Student: The target is the outer membrane lipoprotein omp10 from Aureimonas, and the site is a patch of strands with neighbouring loops. The binder is a 63-residue helical minibinder.

Target sequence: MRPALVLASLVGAASALSGCQLEPQRQIALAPPQAVIEGQWNSVGGPVAYISSFSAGRFTSKTADGARVLADGSYTKTSPTQVAIIFTSTTRNTRESVNCNLMSAERLACVNSAGARFELARRAGV

Starting binder: MTPEQEELFRLYMQDFFVANGASPRMVEAYERFKERAARTPYKSTEEIKAAAEEYIEELRRAQ

Folding the sequences together gives this model.
């Protein structure tokens, strides 16, 4: 019975920077392939699973069935392996800040502004 | 609790875990909070929110 809150999908004027940072026009074939943050990531541990997504500068987290949005915000790549995330926790309406580091192609290690640490695991093929 | 109340409580706690993760101590505390909440006859969504915020404060101290 809650009114469907249509999240304004226009937040993030889509500078669709699709693939610009992955341009192979340079001879960077000497560098090994770098893991890409974009994609979907499962929660690791915890009593209730959630899925976090990174796409086109937008960060979201949803319940595992995808029915409810838990977090909505943005991210900025601060290095090839690091991302800074700022989001609003939608049920509690709190602003949060998290920094994550790619430990591998399949694992993010994150820490929030209070020093709490957690990990995310990449979802295959999504 | 009704199924609707259980979902609301879970979503509130889940928002916290998205931002903070869930250490083993937090998981243990959450299970205790969940059992306590299940026995509580909440009368409104405001009561559920208030209870969840109290549990969140306990989780922050347990970090």
């Amino acid at each position: 019975m809650r009114p469907a809150l249509v999240l304004a999908s226009l937040v993030g004027a889509a500078s669709a920077l699709s693939g610009c940072q992955l341009e192979p026009q340079r001879q960077i074939a000497l560098a090994p392939p770098q893991a890409v943050i974009e994609g979907q990531w499962n929660s690791v541990g915890g009593p209730v699973a959630y899925i976090s997504s990174f796409s086109a500068g937008r960060f979201t987290s949803k319940t595992a069935d995808g029915a409810r949005v838990l977090a909505d915000g943005s991210y900025t790549k601060t290095s090839p392996t690091q991302v800074a995330i700022i989001f609003t926790s939608t049920t509690r309406n709190t602003r949060e800040s998290v920094n994550c580091n790619l430990m591998s192609a399949e694992r993010l290690a994150c820490v929030n502004s209070a020093g709490a640490r957690f990990e995310l695991a990449r979802r295959a093929g999504v | 609790m009704t199924p609707e109340q259980e979902e609301l409580f879970r979503l509130y706690m889940q928002d916290f875990f998205v931002a903070n993760g869930a250490s083993p101590r937090m998981v243990e505390a959450y299970e205790r909070f969940k059992e306590r909440a299940a026995r509580t006859p909440y009368k409104s969504t405001e009561e559920i929110k208030a209870a969840a915020e109290e549990y969140i404060e306990e989780l922050r101290r347990a970090q």

Tutor: Every structure and binding outcome here is a computed prediction, not a measurement.

Student: True or false: F16E+V18M in the binder's first helix would boost predicted affinity.

Tutor: False; predicted affinity drops sharply. V18 originally nestles against target Y50, S61, L70 and F87, while F16 grazes target R92. The mutant has no reliable placement. Methionine may crowd that patch, or glutamate may unsettle the fold, but their effects are inseparable here.

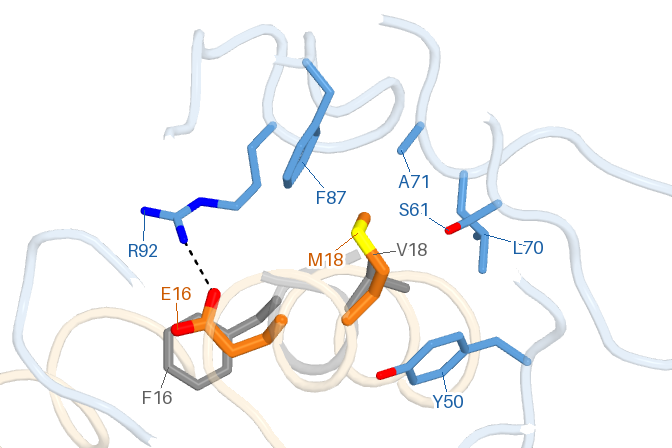
F16E+V18M near target Y50, L70, F87 and R92, with old side chains gray, new ones orange and target residues blue. The close-ups each come from a single predicted structure, whose polar contacts are dashed; some don't hold up in repeat predictions, and the text doesn't count them.

Student: If Y12F were made, would modelled binding suffer?

Tutor: Yes, it is predicted to suffer. Y12 rests against target T91 and R92, and with phenylalanine the docking becomes uncertain. The hydroxyl seems to matter, though no specific hydrogen bond explains why.

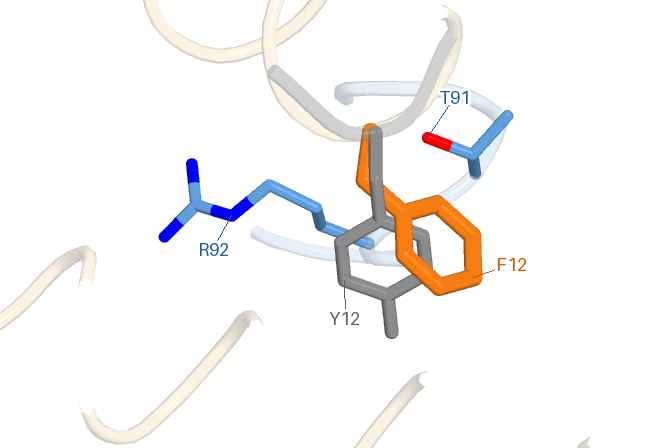
Y12F beside target T91 and R92.

Student: Does the F16L mutant retain less predicted affinity than the working design, our best so far?

Tutor: Yes, it is expected to retain less. F16 only brushes target R92, yet leucine leaves no dependable pose. Perhaps the aromatic ring supports the binder's own fold.

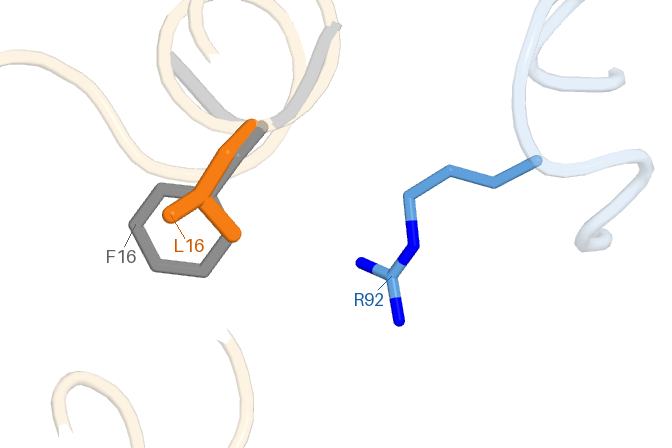
F16L near target R92.

Student: True or false: F16Y+E53D would raise computed affinity.

Tutor: False; computed affinity stays about level. Tyrosine still skims target R92, and the shorter acid in helix 3 keeps its salt bridge there. Binder D15 and I56 each lose a contact with that arginine, but the like charge of binder R60 also leaves its vicinity, possibly compensating. The starting binder remains the working design.

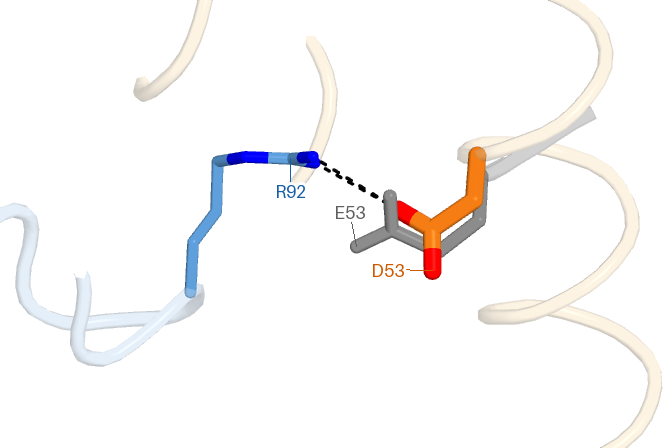
E53D beside target R92.

Student: If D15E were made, would predicted binding suffer?

Tutor: No, predicted binding actually improves greatly. Both acids hydrogen-bond to target T91 and the backbone of target T90, T91 and R92; backbone NH groups are natural partners for a carboxylate. Glutamate gives up a hydrogen bond to target S89 but adds packing against target T90. Binder V27 and Y30 also reach target P47 and V48, respectively, so the extra length may let the whole binder sit better. This becomes the working design.

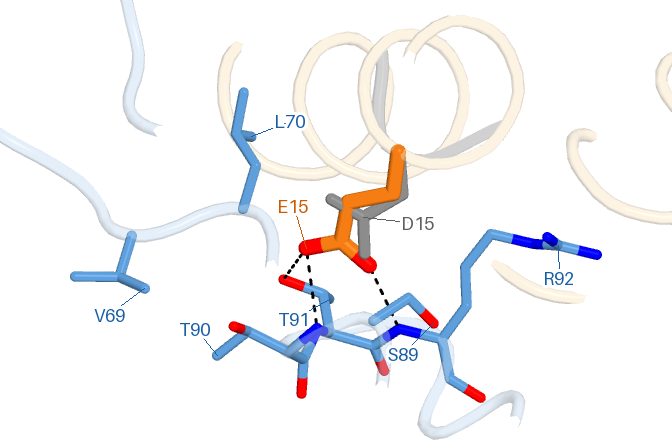
D15E among target L70, S89, T90, T91 and R92.

Student: Does E7M+E15D retain less computed affinity than that design?

Tutor: Yes, far less is predicted. It shortens the loop-binding acid again and removes the charge that pairs with target R68, leaving no trustworthy placement. This mutant is simply the starting binder plus E7M, which suggests that the salt bridge helps hold the pose.

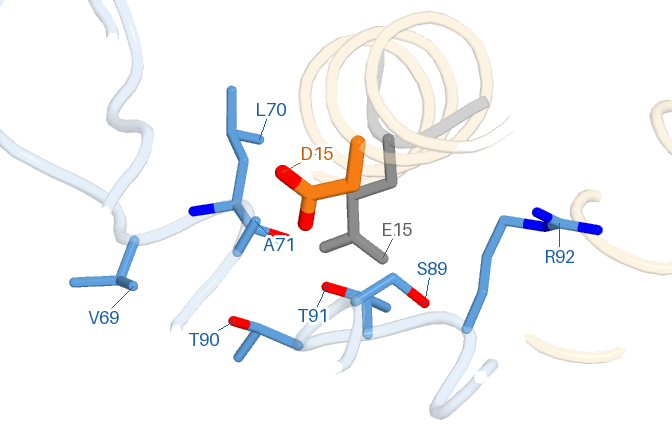
E15D, overlaid on the earlier design's pose, near target L70, S89, T90, T91 and R92.

Student: True or false: F16Y+M26Q would boost modelled affinity.

Tutor: True, modelled affinity goes up, and both replacements join the working design. Position 16 still just grazes target R92, and neither residue at 26, in helix 2, touches the target consistently. The contacts do not explain the gain.

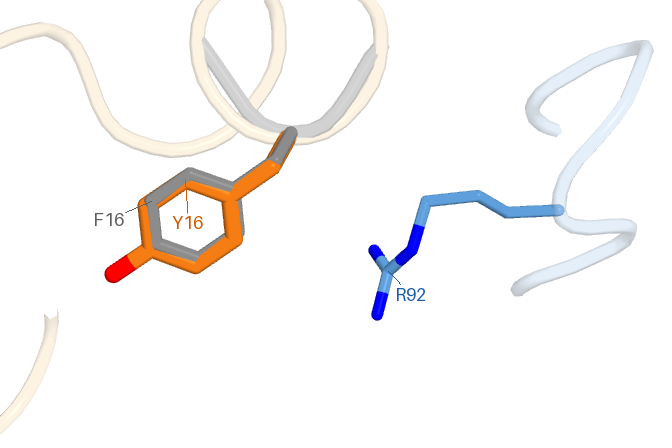
F16Y near target R92.

Student: If E15S were made, would computed binding suffer?

Tutor: Yes, it is predicted to suffer badly. Serine keeps a hydrogen bond to target T91 and contact with R92, but loses the backbone bonds and most of the packing. Binder Q14 and A19 shed contacts too. A short, neutral side chain apparently cannot grip this loop.

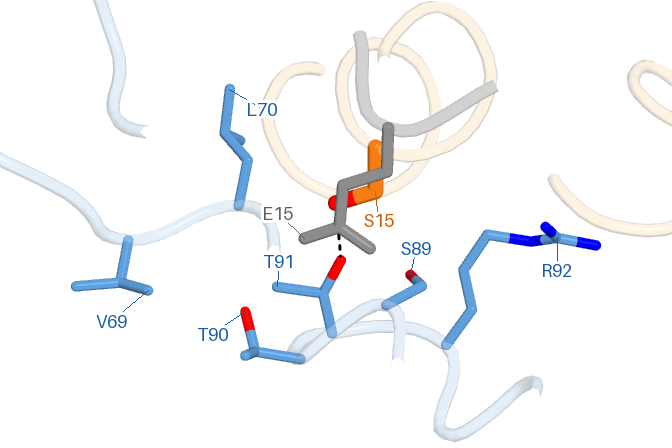
E15S facing target S89, T90, T91 and R92.

Student: Does R60K retain less predicted affinity than the working design?

Tutor: No, about the same is predicted. R60 lies near the like charge of target R92, whereas lysine makes no lasting contact. Any repulsion seems to cost little, and arginine stays.

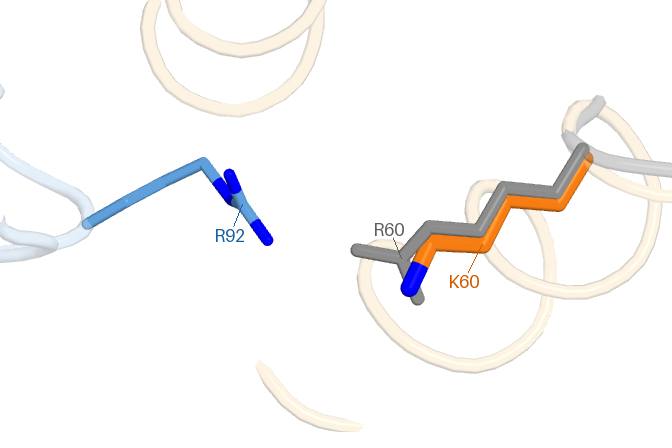
R60K and target R92.

Student: True or false: E15L+R60N would increase expected affinity.

Tutor: False; expected affinity falls steeply, and the binder finds no convincing position. Leucine's side chain cannot hydrogen-bond to the target loop, while R60 only borders target R92. Losing glutamate is the likelier cause, although neither replacement is tried alone.

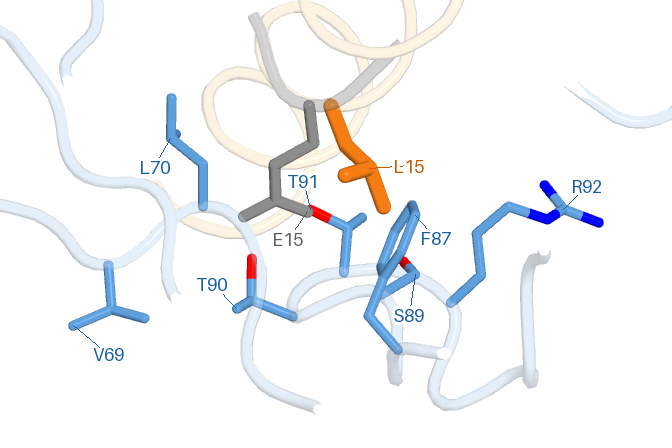
E15L near target L70, F87, T90, T91 and R92.

Student: If V27T were made, would modelled binding suffer?

Tutor: No, it is predicted to hold steady. Threonine, shaped much like valine, keeps contact with target P47 while losing G46. This spot seems to tolerate a hydroxyl, but valine stays.

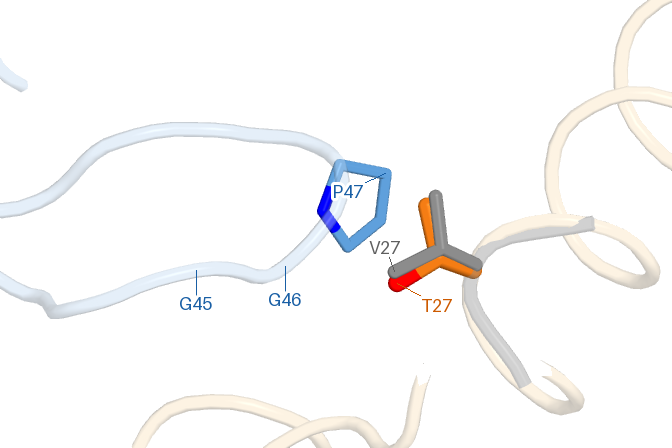
V27T beside target G45, G46 and P47.

Student: Does E31Y+A52L retain less computed affinity than the working design?

Tutor: Yes, computed affinity is lower. Tyrosine leans on target P47, which glutamate scarcely reaches, and position 52 still has no regular target partner. Binder E57 and R60 gain salt bridges to target R92 and E96, respectively, but binder E15 stops packing against that arginine. Disturbing the loop grip may outweigh the additions; which replacement is responsible is unclear.

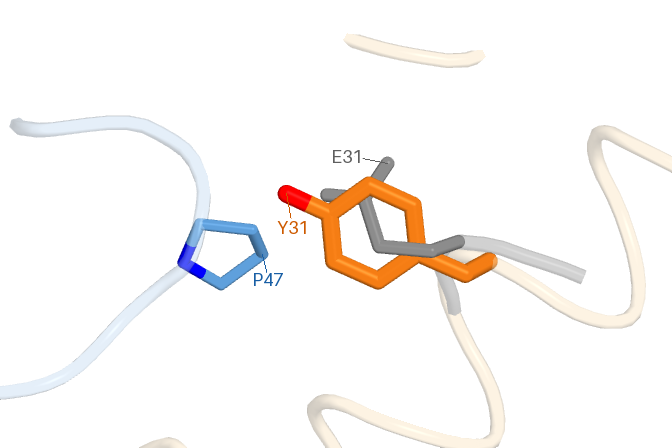
E31Y beside target P47.

Student: True or false: the binder's E47A would boost predicted affinity.

Tutor: False; predicted affinity stays level. Neither side chain at this helix 3 position steadily engages the target, and the replacement is not kept.

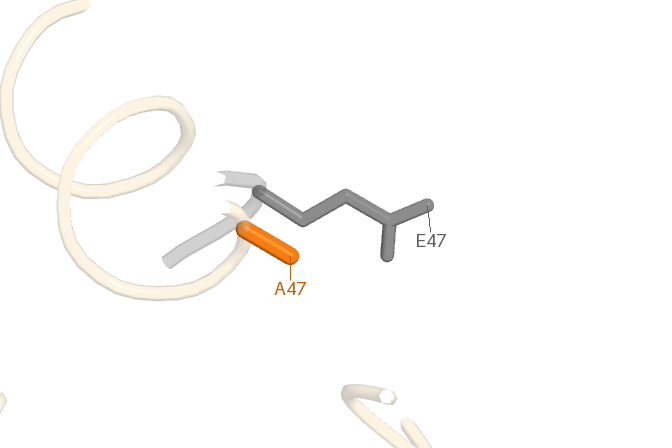
E47A, with no target residue near enough to draw.

Student: If Y16F were made, would expected binding suffer?

Tutor: No, expected binding holds steady. Either ring just brushes target R92. The hydroxyl looks dispensable, pointing to M26Q as the likelier source of the earlier gain. The working design keeps Y16.

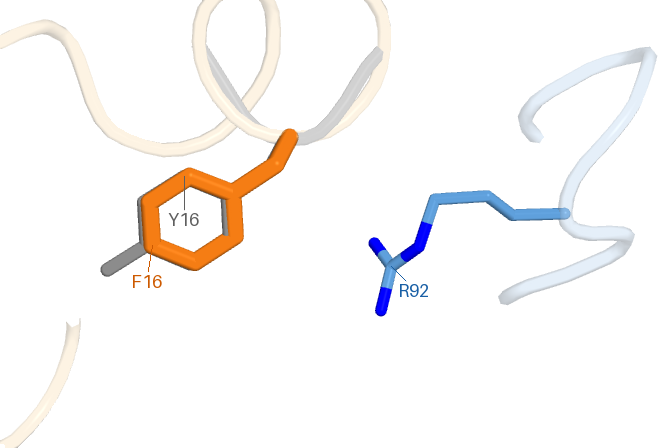
Y16F near target R92.

Student: Does Q14A+V27T retain less modelled affinity than the working design?

Tutor: No, modelled affinity is about the same. Alanine loses glutamine's hydrogen bond to the target A49 backbone but still meets target V48 and L70. Threonine again contacts only target P47, and binder F17 gains target V48. That extra packing may offset the missing bond. Neither replacement is adopted.

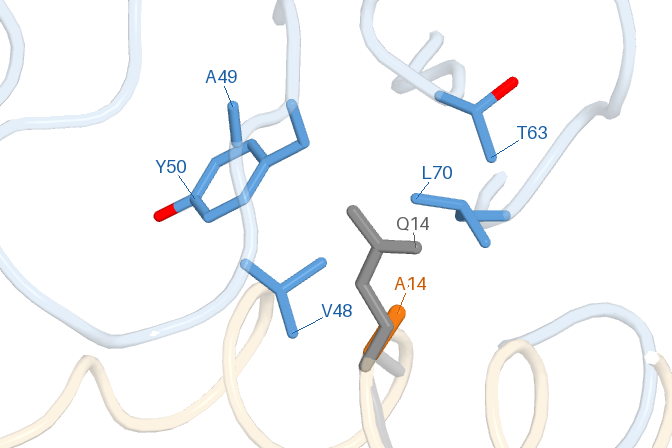
Q14A among target V48, A49 and L70.

Student: True or false: N20Y would raise computed affinity.

Tutor: False; computed affinity goes down. Asparagine's hydrogen bond to target N112 gives way to ring packing across target N112, A114 and A116, and binder Q63 also reaches that last alanine. Broader contact seems a poor trade for a well-placed polar bond.

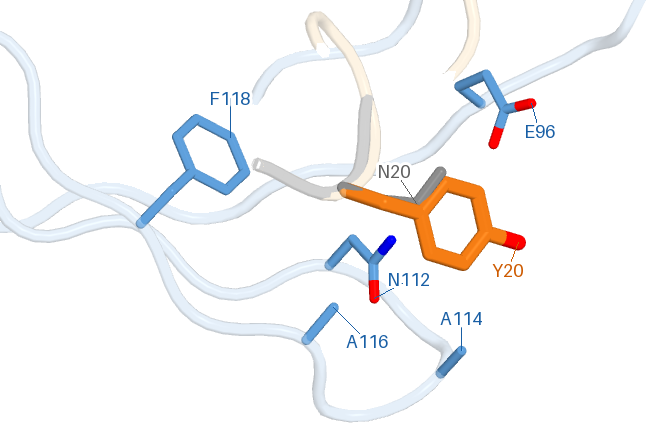
N20Y near target N112, A114 and A116.

Student: If V18S were made, would predicted binding suffer?

Tutor: Yes, predicted binding suffers severely. Serine keeps target Y50 but loses target S61, L70 and F87. Being small and polar, it probably leaves this largely hydrophobic patch poorly filled.

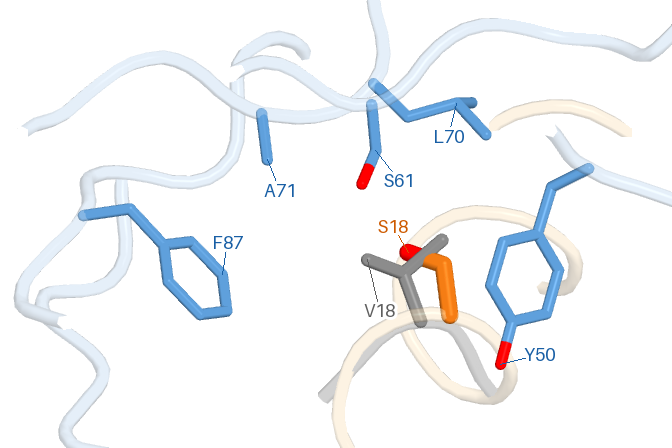
V18S among target Y50, S61, L70 and F87.

Student: Which design comes out best overall?

Tutor: The one carrying D15E+F16Y+M26Q, predicted to bind far better than the start, with a confidently modelled interface.

Final binder: MTPEQEELFRLYMQEYFVANGASPRQVEAYERFKERAARTPYKSTEEIKAAAEEYIEELRRAQ

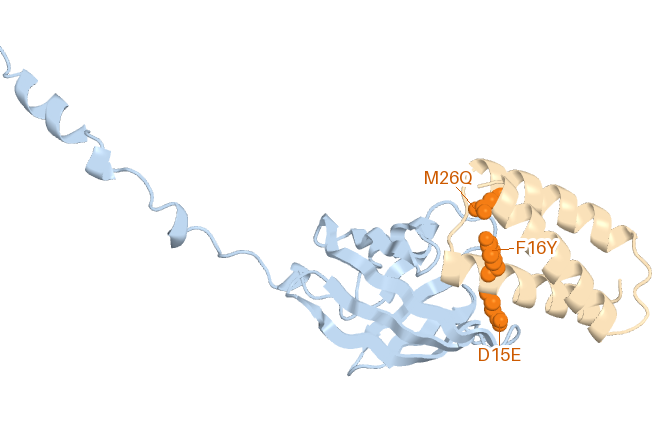
The final complex, with the target pale blue, the binder pale orange and the D15E+F16Y+M26Q side chains as orange spheres.

Student: So what does this target want from a binder?

Tutor: The predictions favor two anchors on helix 1: glutamate at 15, reaching the target's T90 to R92 backbone, and a compact hydrophobic residue, valine, at 18 against target Y50, L70 and F87. Around them they favor tyrosine at 12, asparagine at 20 for target N112, an aromatic ring at 16 and probably an acid at 7 for target R68. Glutamine at 26 may help indirectly, while binder positions 14, 27, 47, 53 and 60 tolerate some change. The predictions argue against shortening or neutralizing residue 15, making 18 small and polar, or trading the hydrogen bond at 20 for bulk.